The target is an N-acetyltransferase family protein from Vibrio, and the sequence shown may be only one domain of it: SLFSSTTKYQLYVATENGVLLGFACSQQYRAISAFDDTVEVTVYLAQEAKGKGLGSKLYTQLFSSIRAYGVHRVLSGVALPNDASVALHKRFGFREVGVFNEYAKKHGQYISSVWLEKAFNVESAL
The binder is a 66-residue minibinder, and it starts as: MEVFLVSNILDGEALLAALYRSVDSFKNPPRYRRRLDRIARSGDARDMDDAVDVLMEMEEENEFQQ

Computed backbone of the complex, before any changes:
């Protein structure tokens, strides 16, 4: 998906001494106009960057930047197990919607994900 | 630590450099090095999009490693 500074689809990358620590992005949920006000977000942290508040910094930048572009709902799918990512999402106002069991296959293993939803541009600025 | 928005050719070049410095930390470094080499040689205005594609693929592969 195309990222830009002037749309709801943005990518923030974190580095330290030129080395990638992580990123967060907002992407089109579906290429159907009914979903245009919904974005899907992803946050990734390199192992050495975990536990240092970087996910919060990335999401703070991302959500602050996309606030002006008509985002109504934010969705995130988190591959399980990942208690840290689920906790991060809950801190940002996401609530669990449900789990898709073994719906993806990666490297010969079936993967479950929990999906979370955030109501965006509500009274809270978070 | 630096956090930057990826939004133009210069941001794509910075991302590409970061990917090169990080590639050995991800699964299957020779595959990704070949991809990065092709991007670097192209000198194309699309370098941002290509570098982002590599970033997303590296993340997907490593999300399920321990």
């Amino acid at each position: 998906s195309l990222f830009s500074s002037t749309t709801k689809y943005q990518l923030y990358v974190a580095t330290e001494n030129g080395v990638l620590l992580g990123f967060a992005c907002s992407q089109q949920y579906r290429a159907i106009s009914a979903f245009d006000d919904t974005v899907e977000v992803t946050v990734y942290l390199a192992q050495e960057a975990k536990g240092k508040g970087l996910g919060s910094k990335l999401y703070t930048q991302l959500f602050s930047s996309i606030r002006a572009y008509g985002v109504h709902r934010v969705l995130s799918g988190v591959a399980l197990p990942n208690d840290a990512s689920v906790a991060l999402h809950k801190r940002f106002g996401f609530r669990e919607v449900g789990v898709f069991n073994e719906y993806a296959k990666k490297h010969g293993q079936y993967i479950s994900s929990v999906w979370l939803e955030k109501a965006f541009n509500v009274e809270s600025a978070l | 630590m630096e956090v930057f928005l990826v939004s133009n050719i210069l941001d794509g070049e910075a991302l590409l450099a970061a990917l090169y410095r990080s590639v050995d930390s991800f699964k299957n470094p020779p595959r990704y090095r070949r991809r990065l080499d092709r991007i670097a040689r192209s000198g194309d205005a699309r370098d941002m999009d290509d570098a982002v594609d590599v970033l997303m693929e590296m993340e997907e592969e490593n999300e399920f490693q321990q």

The site is mostly one exposed target strand, L11 to T15, with greasy neighbors at L20, L21, F23 and C25, the aromatic Y44, and a helix carrying L54, K57 and L58. Loop residues S1 to S5 lie at one edge, and K106 and H107 at another. The binder lays its first strand, residues 2 to 5, along the target strand, where E2 and F4 pair backbone to backbone with T15 and V13. Its helix 1 covers V13 to L20, and its helix 3 runs past F3, F23, Y44 and K106. Nothing here was measured in a lab: the structures are computed, and each effect is called from a structure prediction model's scoring of the interface. The baseline is the best design so far, and each variant is judged against it.

Before V3→I + K27→P goes on the order sheet: does it hurt binding to the target? V3 sits in the binder's first strand and packs against the target's Y12 and A14. K27, in the loop after helix 1, only comes near the target's H107. No, the prediction is that it helps. I3 keeps Y12 and A14 and adds L58, while P27 has no lasting contact. The longer isoleucine probably fills more of a greasy groove, though the proline may contribute too. Both changes are carried forward.

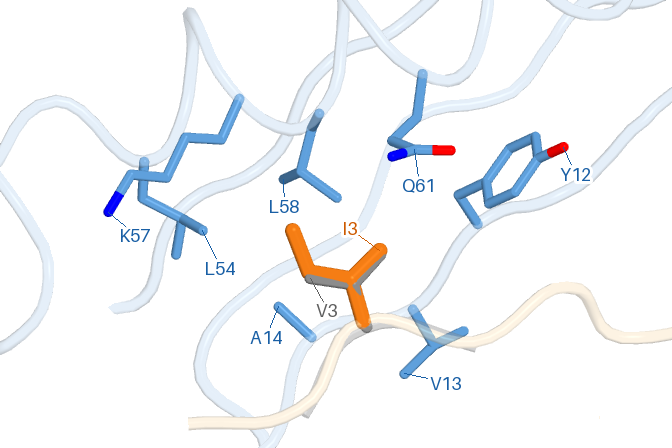
V3→I near the target's Y12, A14, L54, K57 and L58, with the old side chain in gray, the new one in orange and the target's residues in blue. Throughout, dashed lines are the polar contacts of just the one model drawn; only those that persist from model to model count as bonds in the text.

For binding to the target, is the F4→Y + S22→K variant an upgrade or a downgrade? F4, in the first strand, pairs with V13 through its backbone and packs on it with its ring. S22, in helix 1, hydrogen-bonds through its side chain to the backbone of the target's L20. A downgrade, and a large one by prediction. Y4 keeps everything F4 had, but K22 loses the bond to L20 and merely approaches Y44. The lost bond is the likelier cause, although the pair isn't separated here. The baseline stays.

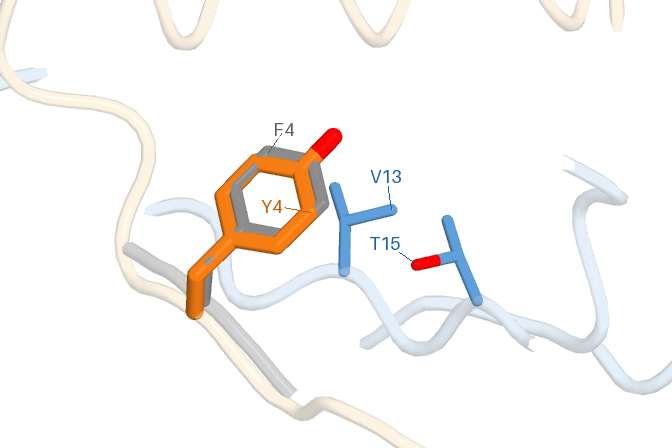
F4→Y beside the target's V13 and T15.

In the computational model, does F26→E + L55→M tighten or loosen the complex with the target? F26, in the loop after helix 1, packs on the target's L20 and Y44. L55, in helix 3, packs on L11, L20 and F23. It loosens the complex, plainly but not drastically. M55 holds all its old partners and adds V13, whereas E26 gives up its packing and ends up near the target's E48. Two negative charges repel, so E26 is the natural suspect, but the trial doesn't prove it. Neither change is kept.

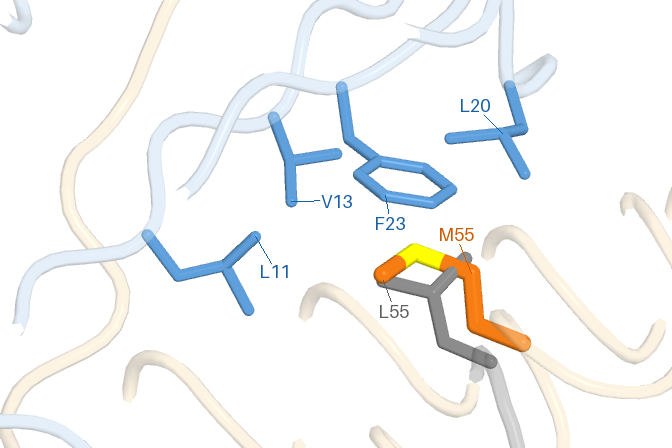
L55→M among the target's L11, V13, L20 and F23.

Assuming the A18→F + N62→H variant were built, would it beat the baseline at binding the target? A18, in helix 1, lies close to the target's T15, G18 and L20 without real packing. N62, near the end of helix 3, is similarly loose beside Y44. Probably not; it is predicted to fall far short. The model can't place either new side chain with confidence, so there are no new contacts to interpret. A phenylalanine may simply be too big for the space at 18, but histidine arrived with it. The baseline is unchanged.

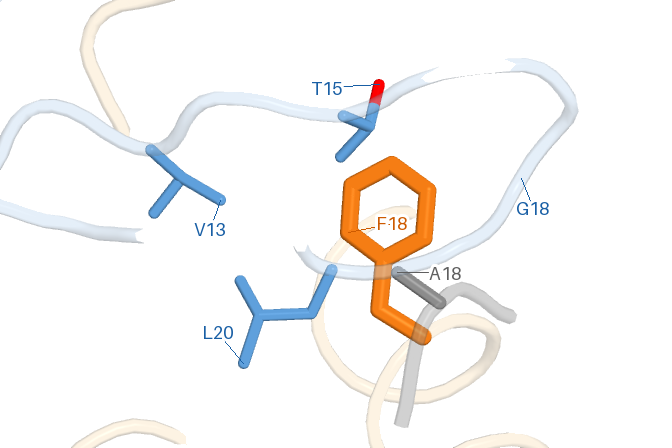
A18→F near the target's V13, T15, G18 and L20.

True or false: compared with the baseline, M56→F changes binding to the target very little. M56 sits on helix 3 and packs on the target's F3, F23 and C25. False; binding is predicted to improve. F56 touches the same residues, so the contacts alone don't explain the gain. One reasonable inference is that a flat aromatic ring suits a pocket lined by two phenylalanines better than a flexible thioether chain does. As the only change made, it earns the credit, and it joins the baseline.

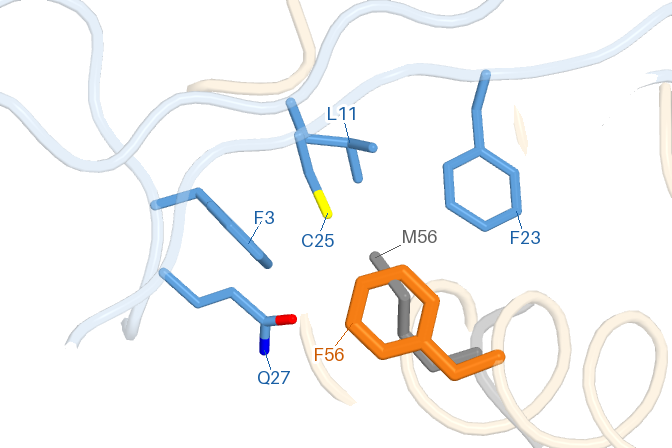
M56→F among the target's F3, L11, F23, C25 and Q27.

Does the F4→V + L5→M variant bind the target less well than the baseline? F4 pairs with V13 and packs on it. Its neighbor L5 packs on the target's S5, Q10 and Y12. Yes, far less well, according to the model. V4 retains the backbone pairing but no longer packs on V13, and M5 drops Q10 while keeping S5 and Y12. Valine is much smaller than phenylalanine, so lost greasy contact is a fair guess, with the methionine's share unknown. Both changes are dropped.

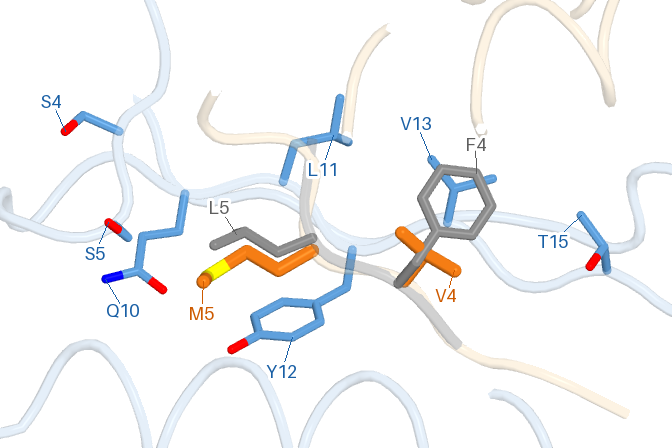
F4→V and L5→M near the target's S5, Q10, Y12 and V13.

Before S7→A + F64→P goes on the order sheet: does it hurt binding to the target? S7 follows the first strand and packs on the target's S4 and S5. F64, near the binder's C-terminus, packs on A79, K106 and I111. Yes, binding is expected to suffer. A7 keeps both serines, but P64 touches nothing steadily. Losing the large ring at 64 is the more visible damage, and proline also fits poorly in a helix, though the two changes were not tested apart. The baseline stands.

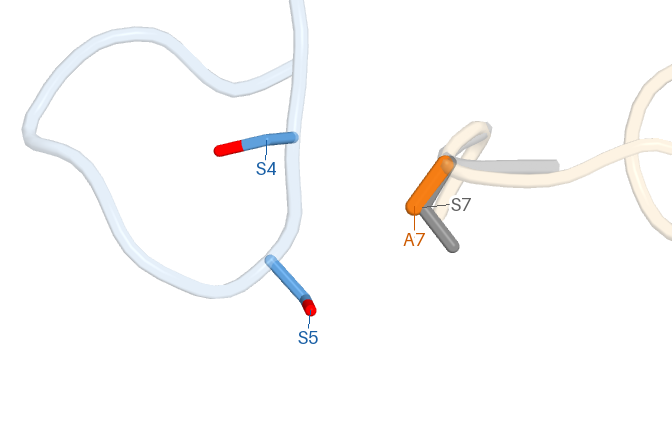
S7→A beside the target's S4 and S5.

For binding to the target, is the N62→R + F64→R variant an upgrade or a downgrade? Now N62 hydrogen-bonds to the target's Y44, and F64 still packs on A79, K106 and I111. A downgrade, by the model's reckoning. R62 leaves Y44 for A46, and R64 swaps its old partners for packing and a hydrogen bond at H107. Adding positive charge close to the target's K106 is a likely handicap, but which arginine costs more can't be told. Neither is carried on.

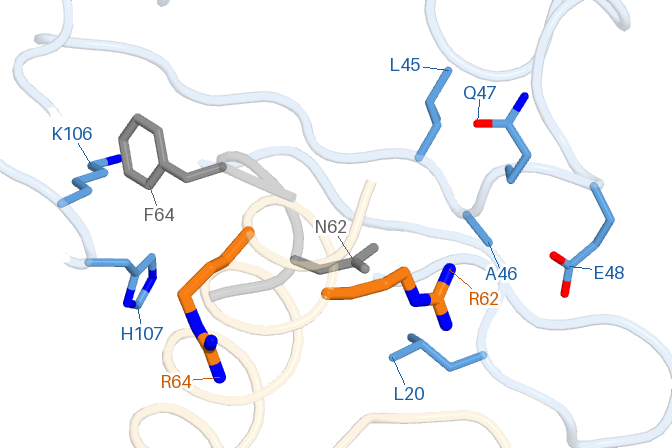
N62→R and F64→R near the target's A46, K106 and H107.

In the computational model, does A18→V + N62→D tighten or loosen the complex with the target? A18 is still only near T15, G18 and L20, and N62 still bonds to Y44. It tightens the complex. V18 now packs on T15 and L20, and D62 keeps the bond to Y44 while packing on it as well. A modest greasy side chain seems to fill the space at 18, and an acid serves at least as well as the amide beside the tyrosine's hydroxyl, but the gain belongs to the pair. Both enter the baseline.

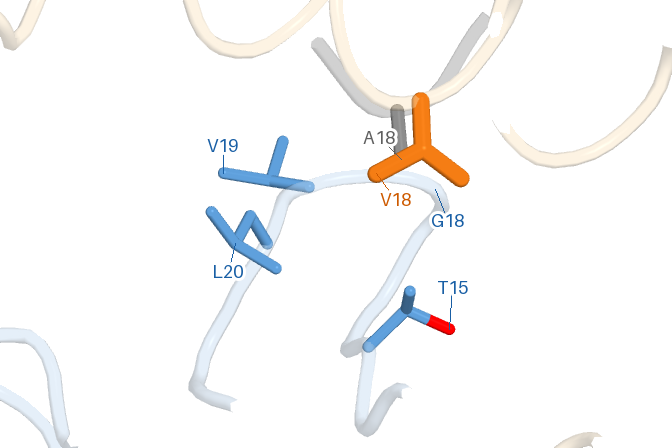
A18→V near the target's T15, G18, V19 and L20.

Assuming the F4→W + S22→F variant were built, would it beat the baseline at binding the target? F4 pairs with and packs on V13, and S22 holds the backbone of L20 through its side chain. Probably not; the model puts it far behind. W4 loses V13 altogether and lands on K52, G53, L54 and K57, while F22 packs on L20 without the hydrogen bond. F26 also loses L20 and Y44. The bulkier tryptophan may not fit where the phenylalanine did, but the missing serine could matter just as much. The baseline remains.

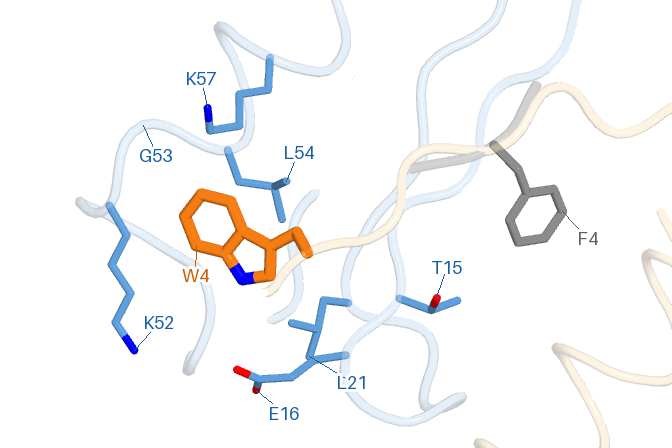
F4→W near the target's K52, G53, L54 and K57, with the old binder laid onto the new pose.

True or false: compared with the baseline, S7→D + F56→Y changes binding to the target very little. S7 packs on S4 and S5, and F56 packs on F3, F23, C25 and Q27. False; binding is predicted to deteriorate. The binder shifts on the target: D7 now pairs through its backbone with V13, L5 takes over the pairing with T15 from E2, and I3 loses Y12 and A14. Y56 gains a hydrogen bond to Q27 but loses F3. A polar hydroxyl in a mostly greasy pocket is one possible cause, and the new charge at 7 is another. Neither change stays.

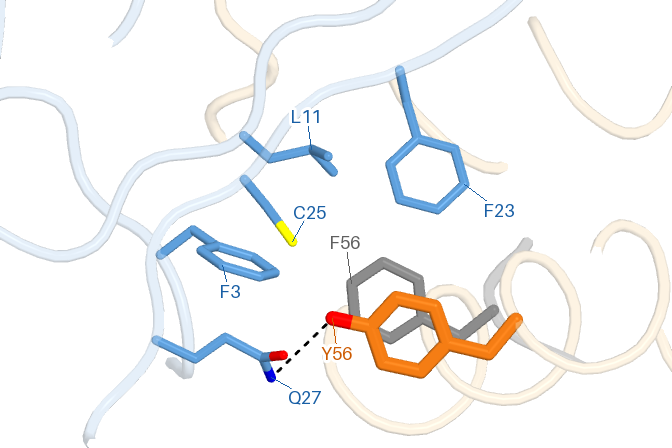
F56→Y among the target's F3, L11, F23, C25 and Q27.

Does the L5→P + E59→A variant bind the target less well than the baseline? L5 packs on S5, Q10 and Y12. E59, in helix 3, rests against the target's F23 and Y44. No, it is predicted to bind far better. P5 keeps only Y12, and A59 still packs on F23 and Y44, so the contacts don't account for so large a gain. Removing a charge that lay against two aromatic residues may be part of it; what the proline adds is unclear. Both changes are carried forward.

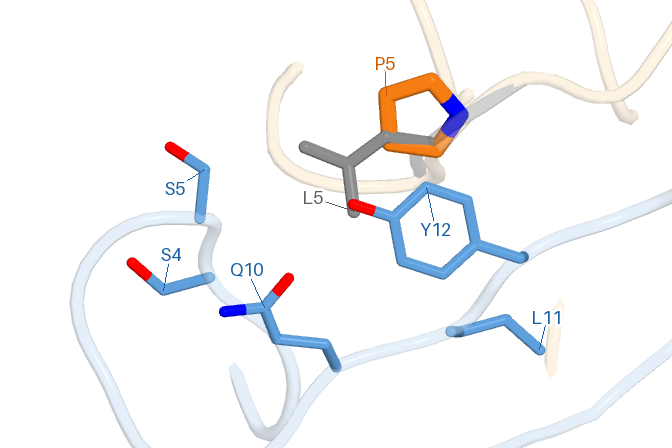
L5→P near the target's S4, S5, Q10, L11 and Y12.

Before M1→H + V6→D goes on the order sheet: does it hurt binding to the target? M1 packs on the target's L54. V6, just past the first strand, pairs with L11 through its backbone and packs on it. Yes, binding is predicted to suffer badly. H1 and D6 make only glancing contact, with E16 and Y12, and the strand loosens around them: E2 loses its pairing with T15, and I3 its packing on Y12 and A14. Trading greasy side chains for polar ones beside leucines is the probable fault, shared in unknown proportion. The baseline holds.

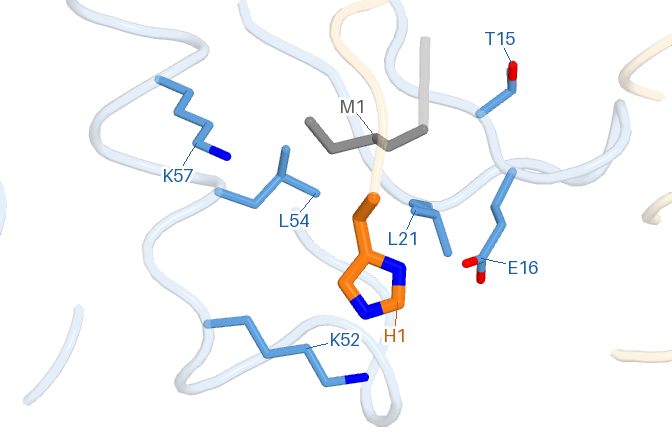
M1→H near the target's E16, L21, L54 and K57.

For binding to the target, is the S22→I variant an upgrade or a downgrade? S22 still bonds through its side chain to the backbone of L20. A downgrade, and a steep one in the model. I22 has no reliably placed position, so its contacts can't be read. Isoleucine's side chain cannot hydrogen-bond, however, and here nothing else was changed. That strengthens the suspicion raised by lysine and phenylalanine, both of which lost the same bond. Serine stays in the baseline.

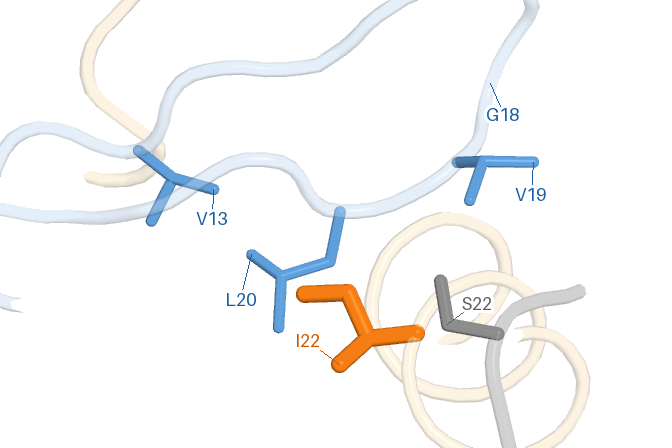
S22→I near the target's V13, G18, V19 and L20, with the variant laid onto the earlier design's pose.

In the computational model, does F64→Q + Q66→N tighten or loosen the complex with the target? F64 now packs on K106, H107 and Q109. Q66, at the C-terminal end, bonds through its side chain to the backbone of L45, bonds to K50 and packs on Q47. Neither; the predicted strength is about the same. Q64 keeps K106 and H107, but N66 barely reaches Q47. The lost bonds seem to cost little here, or else the two changes offset each other. With no gain to bank, the baseline is left as it was.

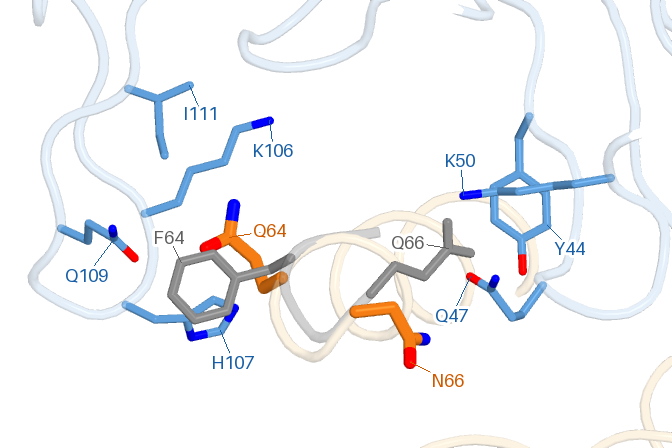
F64→Q and Q66→N near the target's Q47, K50, K106, H107 and Q109.

Assuming the L15→V + L55→F variant were built, would it beat the baseline at binding the target? L15, in helix 1, packs on V13, and L55 packs on L11, L20 and F23. Probably not; it is predicted to fall far short. V15 no longer makes steady contact, and F55 exchanges L11 for V13. S7 also loses S4 and S5. The shorter valine probably can't reach, while the larger ring at 55 may disturb its surroundings; the trial can't divide the blame. Both are set aside.

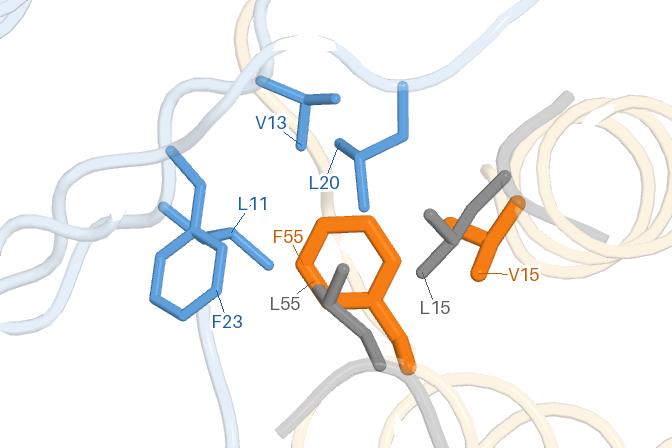
L15→V and L55→F among the target's L11, V13, L20 and F23.

The best design overall is therefore the baseline that came out of L5→P + E59→A. It also carries V3→I, K27→P, M56→F, A18→V and N62→D, and it is predicted to bind far better than the starting design. Its sequence: MEIFPVSNILDGEALLAVLYRSVDSFPNPPRYRRRLDRIARSGDARDMDDAVDVLFEMAEEDEFQQ

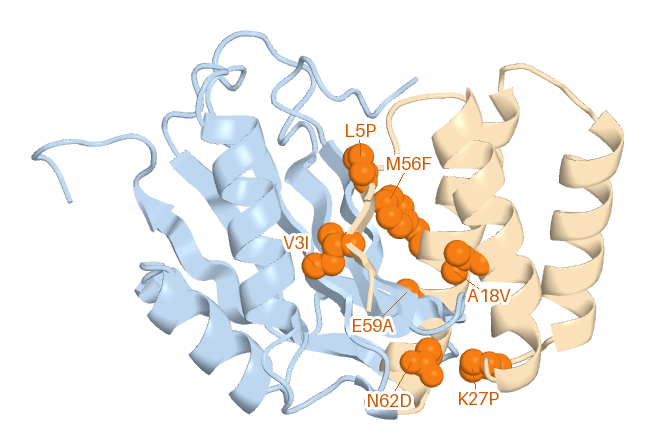
The whole final complex, with the target in pale blue, the binder in pale orange and the side chains that differ from the start as orange spheres.

What does this target want from a binder? The predictions favor a first strand that pairs with V13 and T15 and presents greasy side chains: isoleucine at 3 and phenylalanine at 4. Tyrosine, valine and tryptophan at 4 all came with large losses, but always alongside another change. Proline at 5 belongs to the most successful pair, and valine at 6 looks worth keeping, since aspartate there went with a steep loss.

On helix 1, the clearest lesson is serine at 22, a small side chain that bonds to the backbone of L20. Lysine, phenylalanine and isoleucine all fared far worse, and isoleucine did so alone. Valine at 18 seems a better size than phenylalanine, and leucine at 15 reaches V13 where valine doesn't.

On helix 3, phenylalanine at 56 suits the pocket around F3, F23 and C25, as its solo gain suggests, whereas tyrosine there was part of a weaker pair. Leucine at 55 is the safest choice so far, alanine at 59 avoids placing a charge against F23 and Y44, and aspartate at 62 keeps its hold on Y44. Position 64 tolerates glutamine but did poorly in pairs that brought proline or arginine.

Things to avoid are a negative charge near E48, extra positive charge near K106, and polar replacements along the greasy strand. Most of these changes were tested in pairs, so all but the verdicts on 22 and 56 deserve a test on their own.